# A nanobody against a Chryseobacterium sigma-70 region 2 protein

The surface this nanobody covers is a largely hydrophobic helix face, together with neighbouring loops and a short strand. It belongs to an RNA polymerase sigma-70 region 2 domain-containing protein from Chryseobacterium, and the sequence shown may be just one domain. All structures and binding effects here are computed, not measured.

Target: MTKDVLQKYTDYELCSLIQQKNKSGFDLLYDQYCCLLYGLALKSVRSPEAAVEIVTITFENAWKTIHLYNHRKMKLSVWLVIVFINSTKKYLSSKNIAYTYNPKNFPSFIFDVVQDKAS

Starting nanobody: EVQLVESGGGLVQAGGSLRLSCVASGITISSHIMAWYRQPPGNERDWVATIFDGLTFYADSVKGRFTVSRDNAKNTLYLQMNSLEPEDTATYYCWDYDKRIWGQGTLVTVSS

Predicted complex (target, then binder):
């Protein structure tokens, strides 16, 4: 049986694999960061279903825009959080879900979804 | 036409404070990923801080002492530097990640 030991890759190594359209690089990116992004999403939207959708959209957007990422100008984790923020805003807006944006709360809940039925 | 212009640098004693400004012209930076870098004499540019839509990130060496902020109405990026140390001596540059442009830099000298 294989020993599945997650090896951390440098930002450059991951970026290079993904930019070469190597699907293993995307899987590694997902494995390294999916729990972080899911935690951020769930704390913000408090719906596992919405959180999963937001994480999915975030990684789709990361895949599409990684060619714009410069590992010498920004840490990959920082860039992914920015992609997450933009993806979450677009998701909530497209669903007509009202929210408060609280960037000072990072890494806790960044978005607070407002419901008409407060009770 | 499109440019970033830093200002606010100068000579300050250790323990002192300075506030740097980066004014953007020809572009609107309110939705951009903006950053501060610094280049100590004889060294490469080092990342200092990044700001995006109120979300801020800092290098470990400046965390707790420096604060990056932005005034969208003035199209201006700021860096508040407190508790300055001689090791903070550098030319400070602002960087627009979206447009991939640098400012010209402003020199900060911290004397002991």
């Amino acid at each position: 049986m294989t020993k599945d030991v997650l090896q951390k890759y440098t930002d450059y190594e991951l970026c290079s694999l993904i930019q070469q359209k190597n699907k293993s690089g995307f899987d590694l990116l997902y494995d390294q960061y999916c729990c972080l992004l899911y935690g951020l999403a769930l704390k913000s939207v408090r719906s596992p279903e919405a959180a999963v959708e937001i994480v999915t959209i975030t990684f789709e957007n990361a895949w599409k825009t990684i060619h714009l990422y410069n590992h010498r100008k920004m840490k990959l984790s920082v860039w992914l959080v920015i992609v997450f923020i933009n993806s979450t805003k677009k998701y909530l807006s497209s669903k007509n879900i009202a929210y408060t944006y609280n960037p000072k709360n990072f890494p806790s809940f960044i978005f607070d979804v407002v419901q008409d039925k407060a009770s | 036409e499109v440019q970033l212009v830093e200002s606010g640098g100068g000579l300050v004693q250790a323990g002192g404070s300075l506030r740097l400004s980066c004014v953007a012209s020809g572009i609107t930076i309110s939705s951009h990923i903006m950053a501060w870098y610094r280049q100590p004499p004889g060294n490469e540019r080092d990342w200092v801080a990044t700001i995006f839509d109120g979300l801020t990130f800092y290098a470990d060496s400046v965390k707790g002492r420096f604060t990056v902020s932005r005034d969208n109405a003035k199209n201006t990026l700021y860096l508040q530097m407190n508790s300055l140390e001689p090791e903070d001596t550098a030319t400070y540059y602002c960087w627009d990640y979206d447009k991939r442009i640098w400012g010209q830099g402003t020199l900060v000298t911290v004397s002991s």

Numbering runs sequentially along each chain rather than following an antibody scheme. Mutations are always in the binder, and each design is built on and compared with the incumbent, the best design so far.

## CDR2 against the helix and strand

Binder Phe52, in CDR2, rests on target Ile82, Ile85 and Asn86. How would binding shift with Phe52 to Tyr? It would probably strengthen greatly, and this design becomes the incumbent. The ring gives up Ile85 but keeps the other two and forms a hydrogen bond to Asn86. The hydroxyl seems to suit a spot where hydrophobic surface meets a polar side chain.

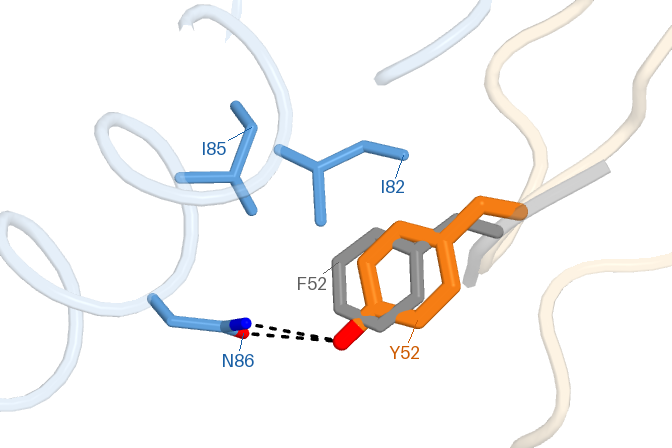
Phe52 to Tyr beside Ile82, Ile85 and Asn86, with the old side chain gray, the new one orange and target residues blue. Here and below, any dashes link polar atoms that lie close in one sampled model; the description keeps to bonds found in a majority of the models.

Binder Asp53 forms a salt bridge with target Lys89 and lies against Tyr101, hydrogen-bonding to it through the backbone. Assuming Asp53 to Glu, is binding predicted to drop? Yes, and the incumbent stays. Glutamate keeps all these contacts, so they do not explain the loss.

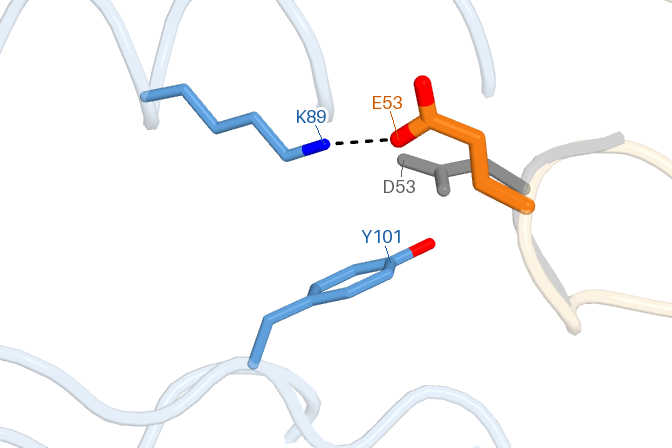
Asp53 to Glu beside target Lys89 and Tyr101.

## The Lys73 loop and the hydrophobic patch

In CDR3, Tyr97 lies on target Asn70, Lys73 and Met74 and bonds to the Asn70 backbone, while Arg100 has no lasting partner. Would Tyr97 to Asn and Arg100 to Asp, together with Tyr52 to Phe at target Asn86, compromise the hold? Very likely, and severely. Asp100 gains a salt bridge to Lys73, but Asn97 only grazes Met74 and the Asn86 hydrogen bond disappears. Undoing the earlier gain probably contributes, though no mutation is isolated.

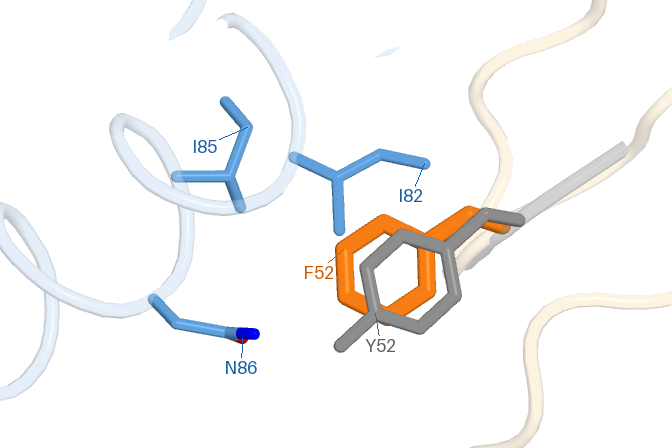
Tyr52 to Phe beside target Ile82, Ile85 and Asn86.

Binder Asp53 pairs with target Lys89, Phe57 in CDR2 covers Val78, Val81 and Phe106, and Trp95 in CDR3 leans on Lys73. If we make Asp53 to Ser, Phe57 to Pro and Trp95 to Arg, do we lose affinity? Yes, predicted affinity falls sharply, and no reliable binding mode emerges. Losing the acid, losing the ring or placing a positive charge near Lys73 could each be responsible.

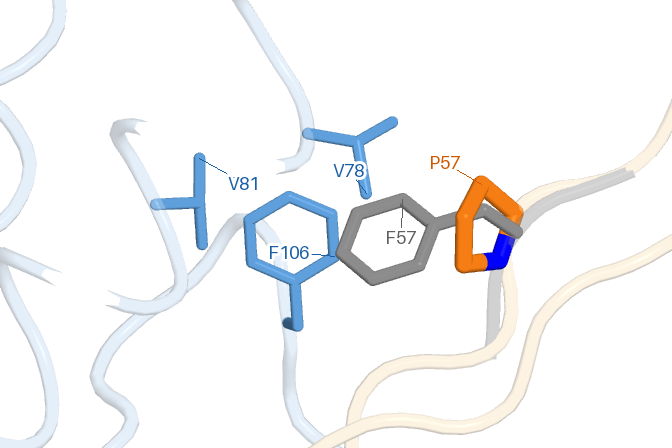
Phe57 to Pro, overlaid on the earlier design's pose, with target Val78, Val81 and Phe106.

How would binding shift with Tyr97 to Gly, at the ring that spans target Asn70, Lys73 and Met74? It would likely weaken greatly. The binder can no longer be placed with confidence. Glycine offers no side chain and may also make CDR3 too flexible.

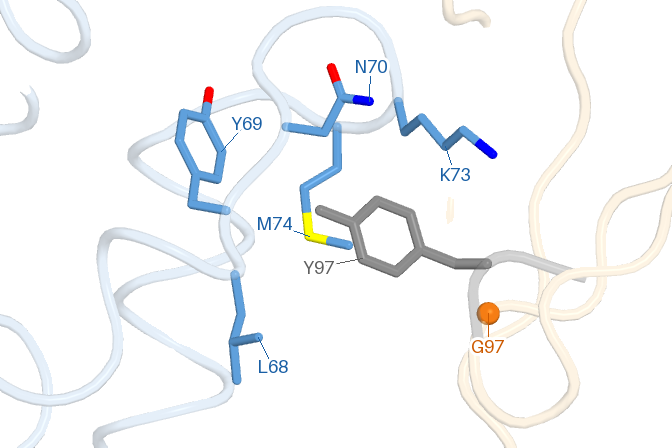
Tyr97 to Gly beside target Asn70, Lys73 and Met74.

Assume Trp95 to Tyr, at the ring resting on target Lys73. Is binding predicted to drop? No, it stays about level, and the incumbent is retained. Tyr95 still lies against Lys73, and binder Tyr97 adds a hydrogen bond to the target's Leu68 backbone. Either ring appears able to cover the lysine's hydrocarbon stem.

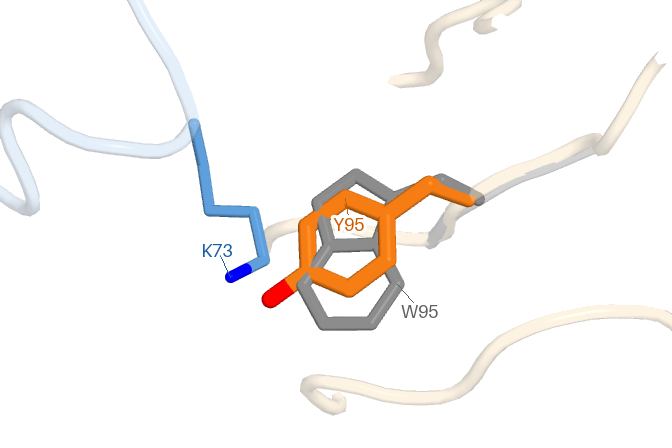
Trp95 to Tyr beside target Lys73.

Would Phe57 to Tyr, on target Val78, Val81 and Phe106, compromise the hold? Yes, probably badly, as the model finds no dependable pose. These neighbours are all nonpolar, so the hydroxyl may be crowded or buried without a partner, unlike the one at position 52.

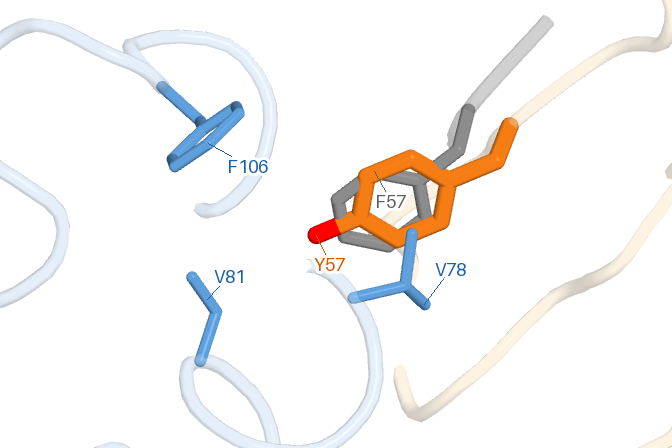
Phe57 to Tyr beside target Val78, Val81 and Phe106.

If we make Tyr97 to Trp, on target Asn70, Lys73 and Met74, do we lose affinity? Yes, it is predicted to fall. Tryptophan keeps Lys73 and Met74 and reaches Leu68 and Tyr69, while binder Arg100 bonds to the Leu68 backbone. The Asn70 hydrogen bond is lost, however, and the extra bulk apparently fails to compensate.

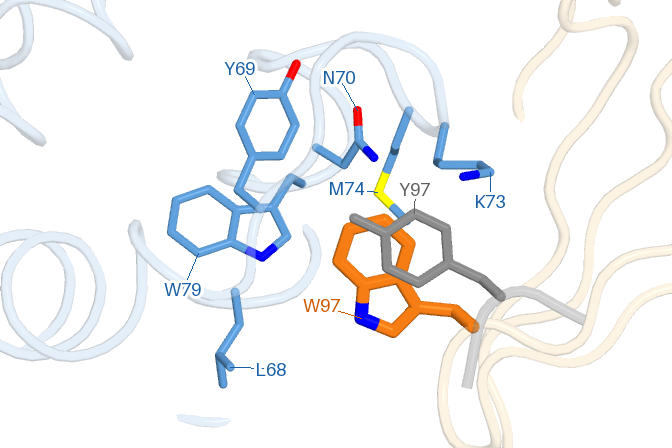
Tyr97 to Trp beside target Leu68, Tyr69, Asn70, Lys73 and Met74.

## The middle of CDR2 and its CDR3 counterpart

Binder Gly54 only brushes target Pro103. How would binding shift with Gly54 to Tyr? It would likely weaken greatly, and no convincing complex forms in the model. There may be no room for a ring, or CDR2 may need a backbone shape that glycine adopts most easily.

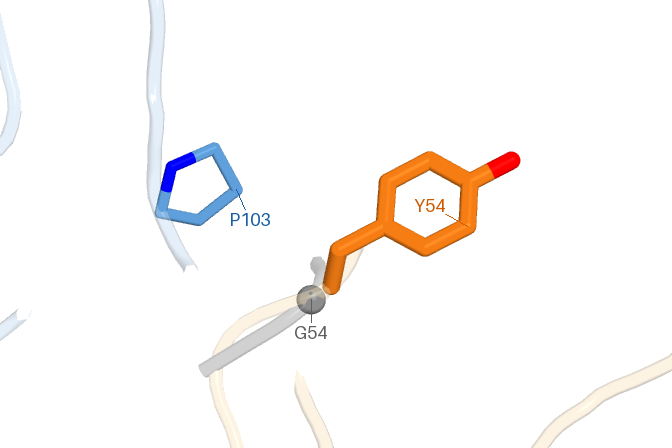
Gly54 to Tyr beside target Pro103.

Assume Asp53 to Leu, at the contact with target Lys89 and Tyr101. Is binding predicted to drop? Yes, steeply, and the pose becomes uncertain. Leucine resembles aspartate in shape but cannot form a salt bridge, which suggests the charge matters.

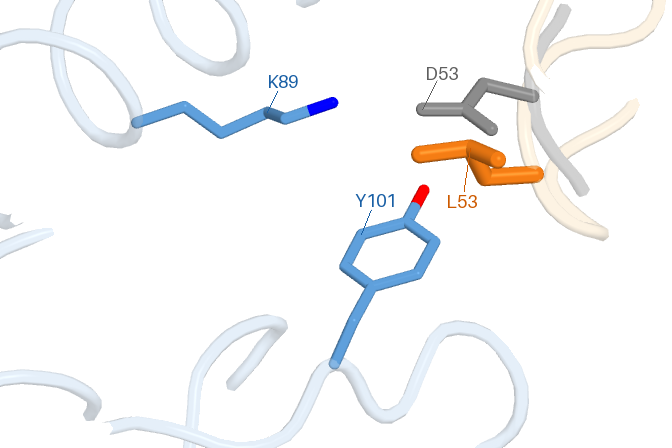
Asp53 to Leu beside target Lys89 and Tyr101.

Binder Leu55 nestles among target Ile85, Pro103 and Phe106, Tyr97 lies on the Lys73 loop, and Arg100 has no steady contact. Would Leu55 to Gln, Tyr97 to Leu and Arg100 to Thr compromise the hold? Very likely, and by a wide margin, with no trustworthy pose remaining. A polar glutamine among hydrophobic residues is one plausible cause, but the three effects cannot be separated.

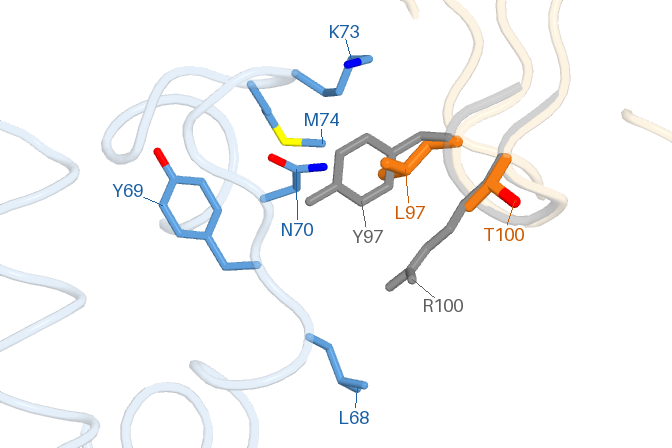
Tyr97 to Leu and Arg100 to Thr, overlaid on the earlier design's pose, near target Leu68, Asn70, Lys73 and Met74.

Binder Leu55 touches target Ile85, Pro103 and Phe106, while Trp95 and Tyr97 both touch Lys73. If we make Leu55 to Val, Trp95 to Tyr and Tyr97 to Asn, do we lose affinity? No, we are predicted to gain it, and all three pass into the new incumbent. Val55 and Tyr95 keep their predecessors' contacts, while Asn97 touches only Met74. Binder Tyr52 now reaches Ile85, and Asp53 adds another hydrogen bond to Tyr101. The compact valine may let CDR2 sit closer, though the credit belongs to the set.

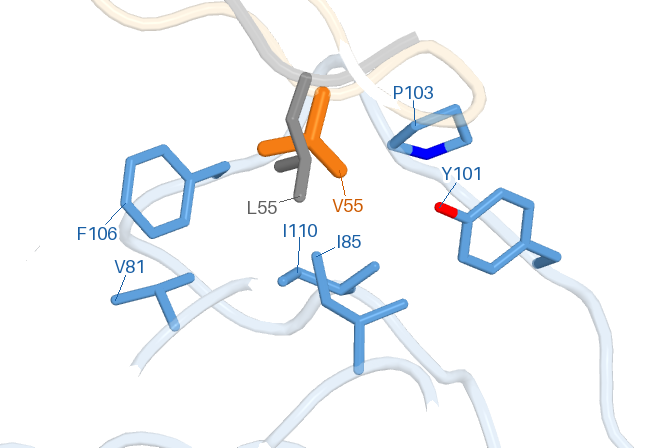
Leu55 to Val among target Ile85, Pro103, Phe106 and Ile110.

Binder Asp53 now has two hydrogen bonds to target Tyr101 besides its Lys89 salt bridge. How would binding shift with Asp53 to Glu here? It would probably change little, so aspartate stays. Glutamate keeps the salt bridge and backbone bond but loses the second hydrogen bond, while binder Trp47 meets target Val78. The longer acid seems tolerable here without offering an advantage.

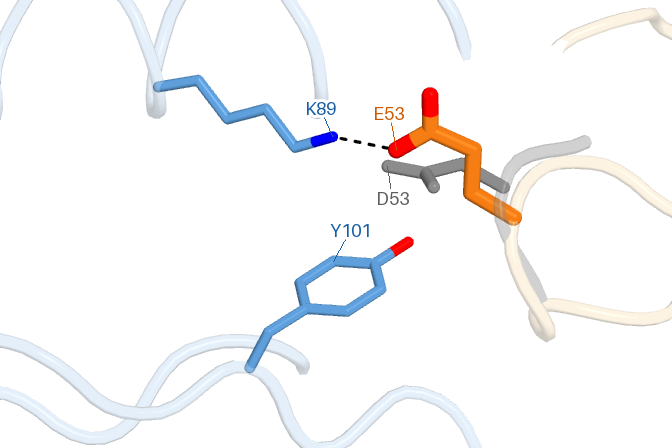
Asp53 to Glu in the Val55 background, beside target Lys89 and Tyr101.

In this incumbent, Arg100 bonds to the backbone of target Leu68. Assuming Arg100 to Asp, is binding predicted to drop? No, it is predicted to rise, giving a new incumbent. Asp100 forms a salt bridge with Lys73. In the binder's framework, Trp47 gains Val78 and Tyr37 stops packing against Lys73. Opposite charges probably explain the benefit of this mutation, which earlier appeared in a much poorer combination.

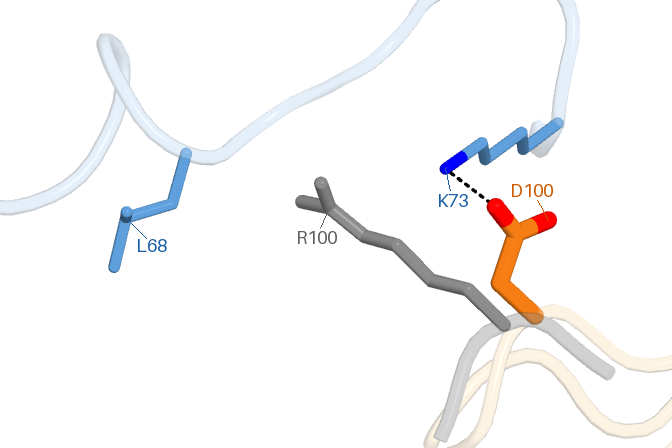
Arg100 to Asp beside target Leu68 and Lys73.

## The helix face and its flanks

Binder Val55 now touches target Ile85, Pro103, Phe106 and Ile110, Tyr95 lies on Lys73, and Asn97 on Met74. Would Val55 to Leu, Tyr95 to Trp and Asn97 to Asp compromise the hold? Yes, probably severely. Trp95 keeps Lys73, but Leu55 misses Ile110 and Asp97 scarcely reaches Met74. Tyr52 loses Ile85 and Asp53 loses its extra bond to Tyr101, consistent with CDR2 sitting less snugly, though no single cause is established.

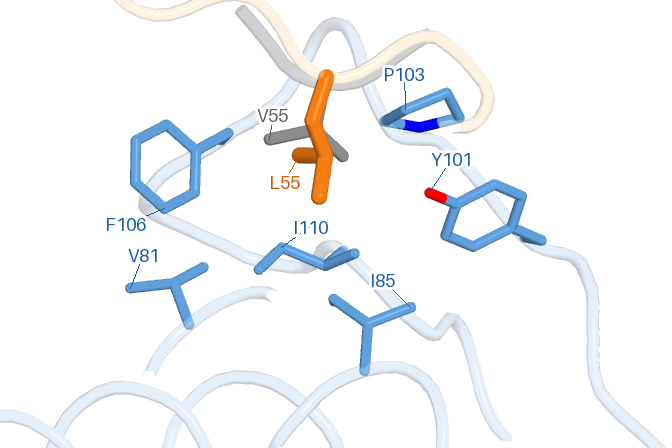
Val55 to Leu among target Ile85, Pro103, Phe106 and Ile110.

Binder Tyr52 covers target Ile82 and Ile85 and bonds to Asn86. If we make Tyr52 to His, with Val55 to Leu near Ile85 and Tyr95 to Trp on Lys73, do we lose affinity? Yes, the predicted loss is large. His52 keeps Ile82 and the Asn86 bond, but neither it nor Leu55 touches Ile85. Asp53's extra bond and Asn97's Met74 contact also vanish. Keeping the Asn86 bond seems insufficient when the surrounding packing thins.

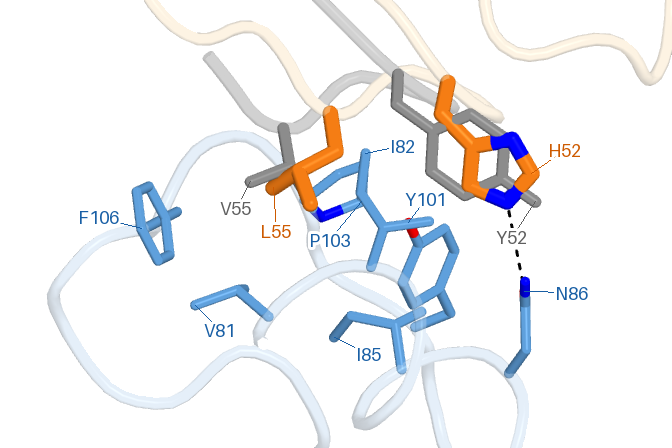
Val55 to Leu and Tyr52 to His near target Ile82, Ile85, Asn86 and Phe106.

Binder Phe57 covers target Val78, Val81 and Phe106, while Tyr95 and Asp100 engage Lys73. How would binding shift with Phe57 to Leu, Tyr95 to Trp and Asp100 to Val? It would likely weaken greatly. Leu57 and Trp95 keep the same partners, but Val100 finds none and Val55 loses Ile110. The missing salt bridge and the smaller side chain at 57 may both contribute.

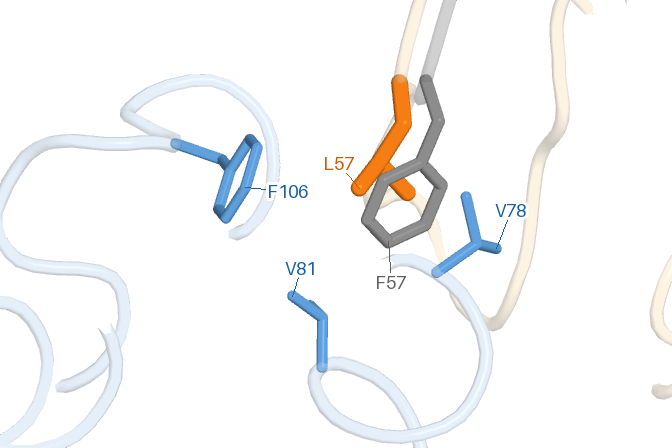
Phe57 to Leu beside target Val78, Val81 and Phe106.

Assume Tyr52 to Trp, on target Ile82, Ile85 and Asn86. Is binding predicted to drop? Yes, sharply. Tryptophan touches all three but makes no hydrogen bond to Asn86. Binder Val55 loses Ile110, while Asp100 packs closer to Lys73. As with phenylalanine, a ring without that bond appears to serve less well.

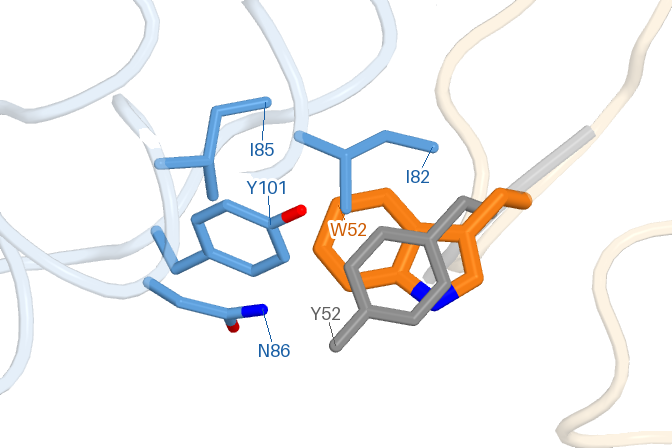
Tyr52 to Trp beside target Ile82, Ile85 and Asn86.

## What the target asks of a binder

The best design carries Phe52 to Tyr, Leu55 to Val, Trp95 to Tyr, Tyr97 to Asn and Arg100 to Asp. It is predicted to bind far better than the starting nanobody, with a confidently modelled interface.

Final nanobody: EVQLVESGGGLVQAGGSLRLSCVASGITISSHIMAWYRQPPGNERDWVATIYDGVTFYADSVKGRFTVSRDNAKNTLYLQMNSLEPEDTATYYCYDNDKDIWGQGTLVTVSS

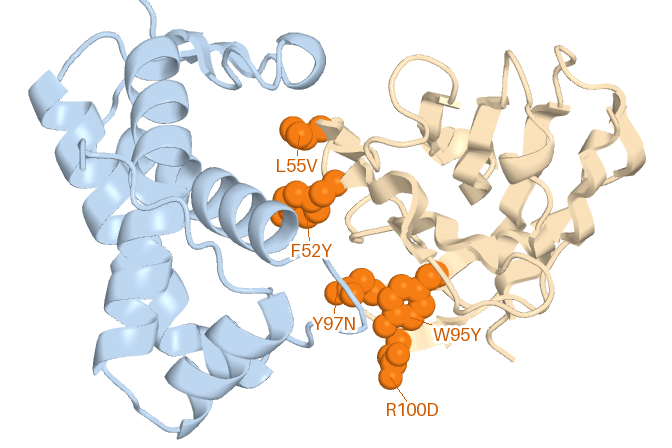
The final complex, with the target pale blue, the binder pale orange and the mutated side chains as orange spheres.

The predictions favor a hydrophobic centre with an acid at each end. Binder Tyr52 both covers target Ile82 and Ile85 and bonds to Asn86. Phe57 supplies a nonpolar ring for Val78, Val81 and Phe106, and compact Val55 fits among Ile85, Pro103, Phe106 and Ile110, although it was tested only in combinations. Binder Asp53 pairs with Lys89 and holds Tyr101, while Asp100 pairs with Lys73, which also receives an aromatic ring from position 95. Position 97 needs no large ring in the final setting, where asparagine touches Met74. Binder Ile33, Tyr37, Trp47 and Thr50 add contacts but were never varied.

The predictions argue against removing either acid, adding a hydroxyl at 57, putting a bulky ring in place of Gly54, using glycine or tryptophan at 97, or giving up either the packing or the hydrogen bond of Tyr52.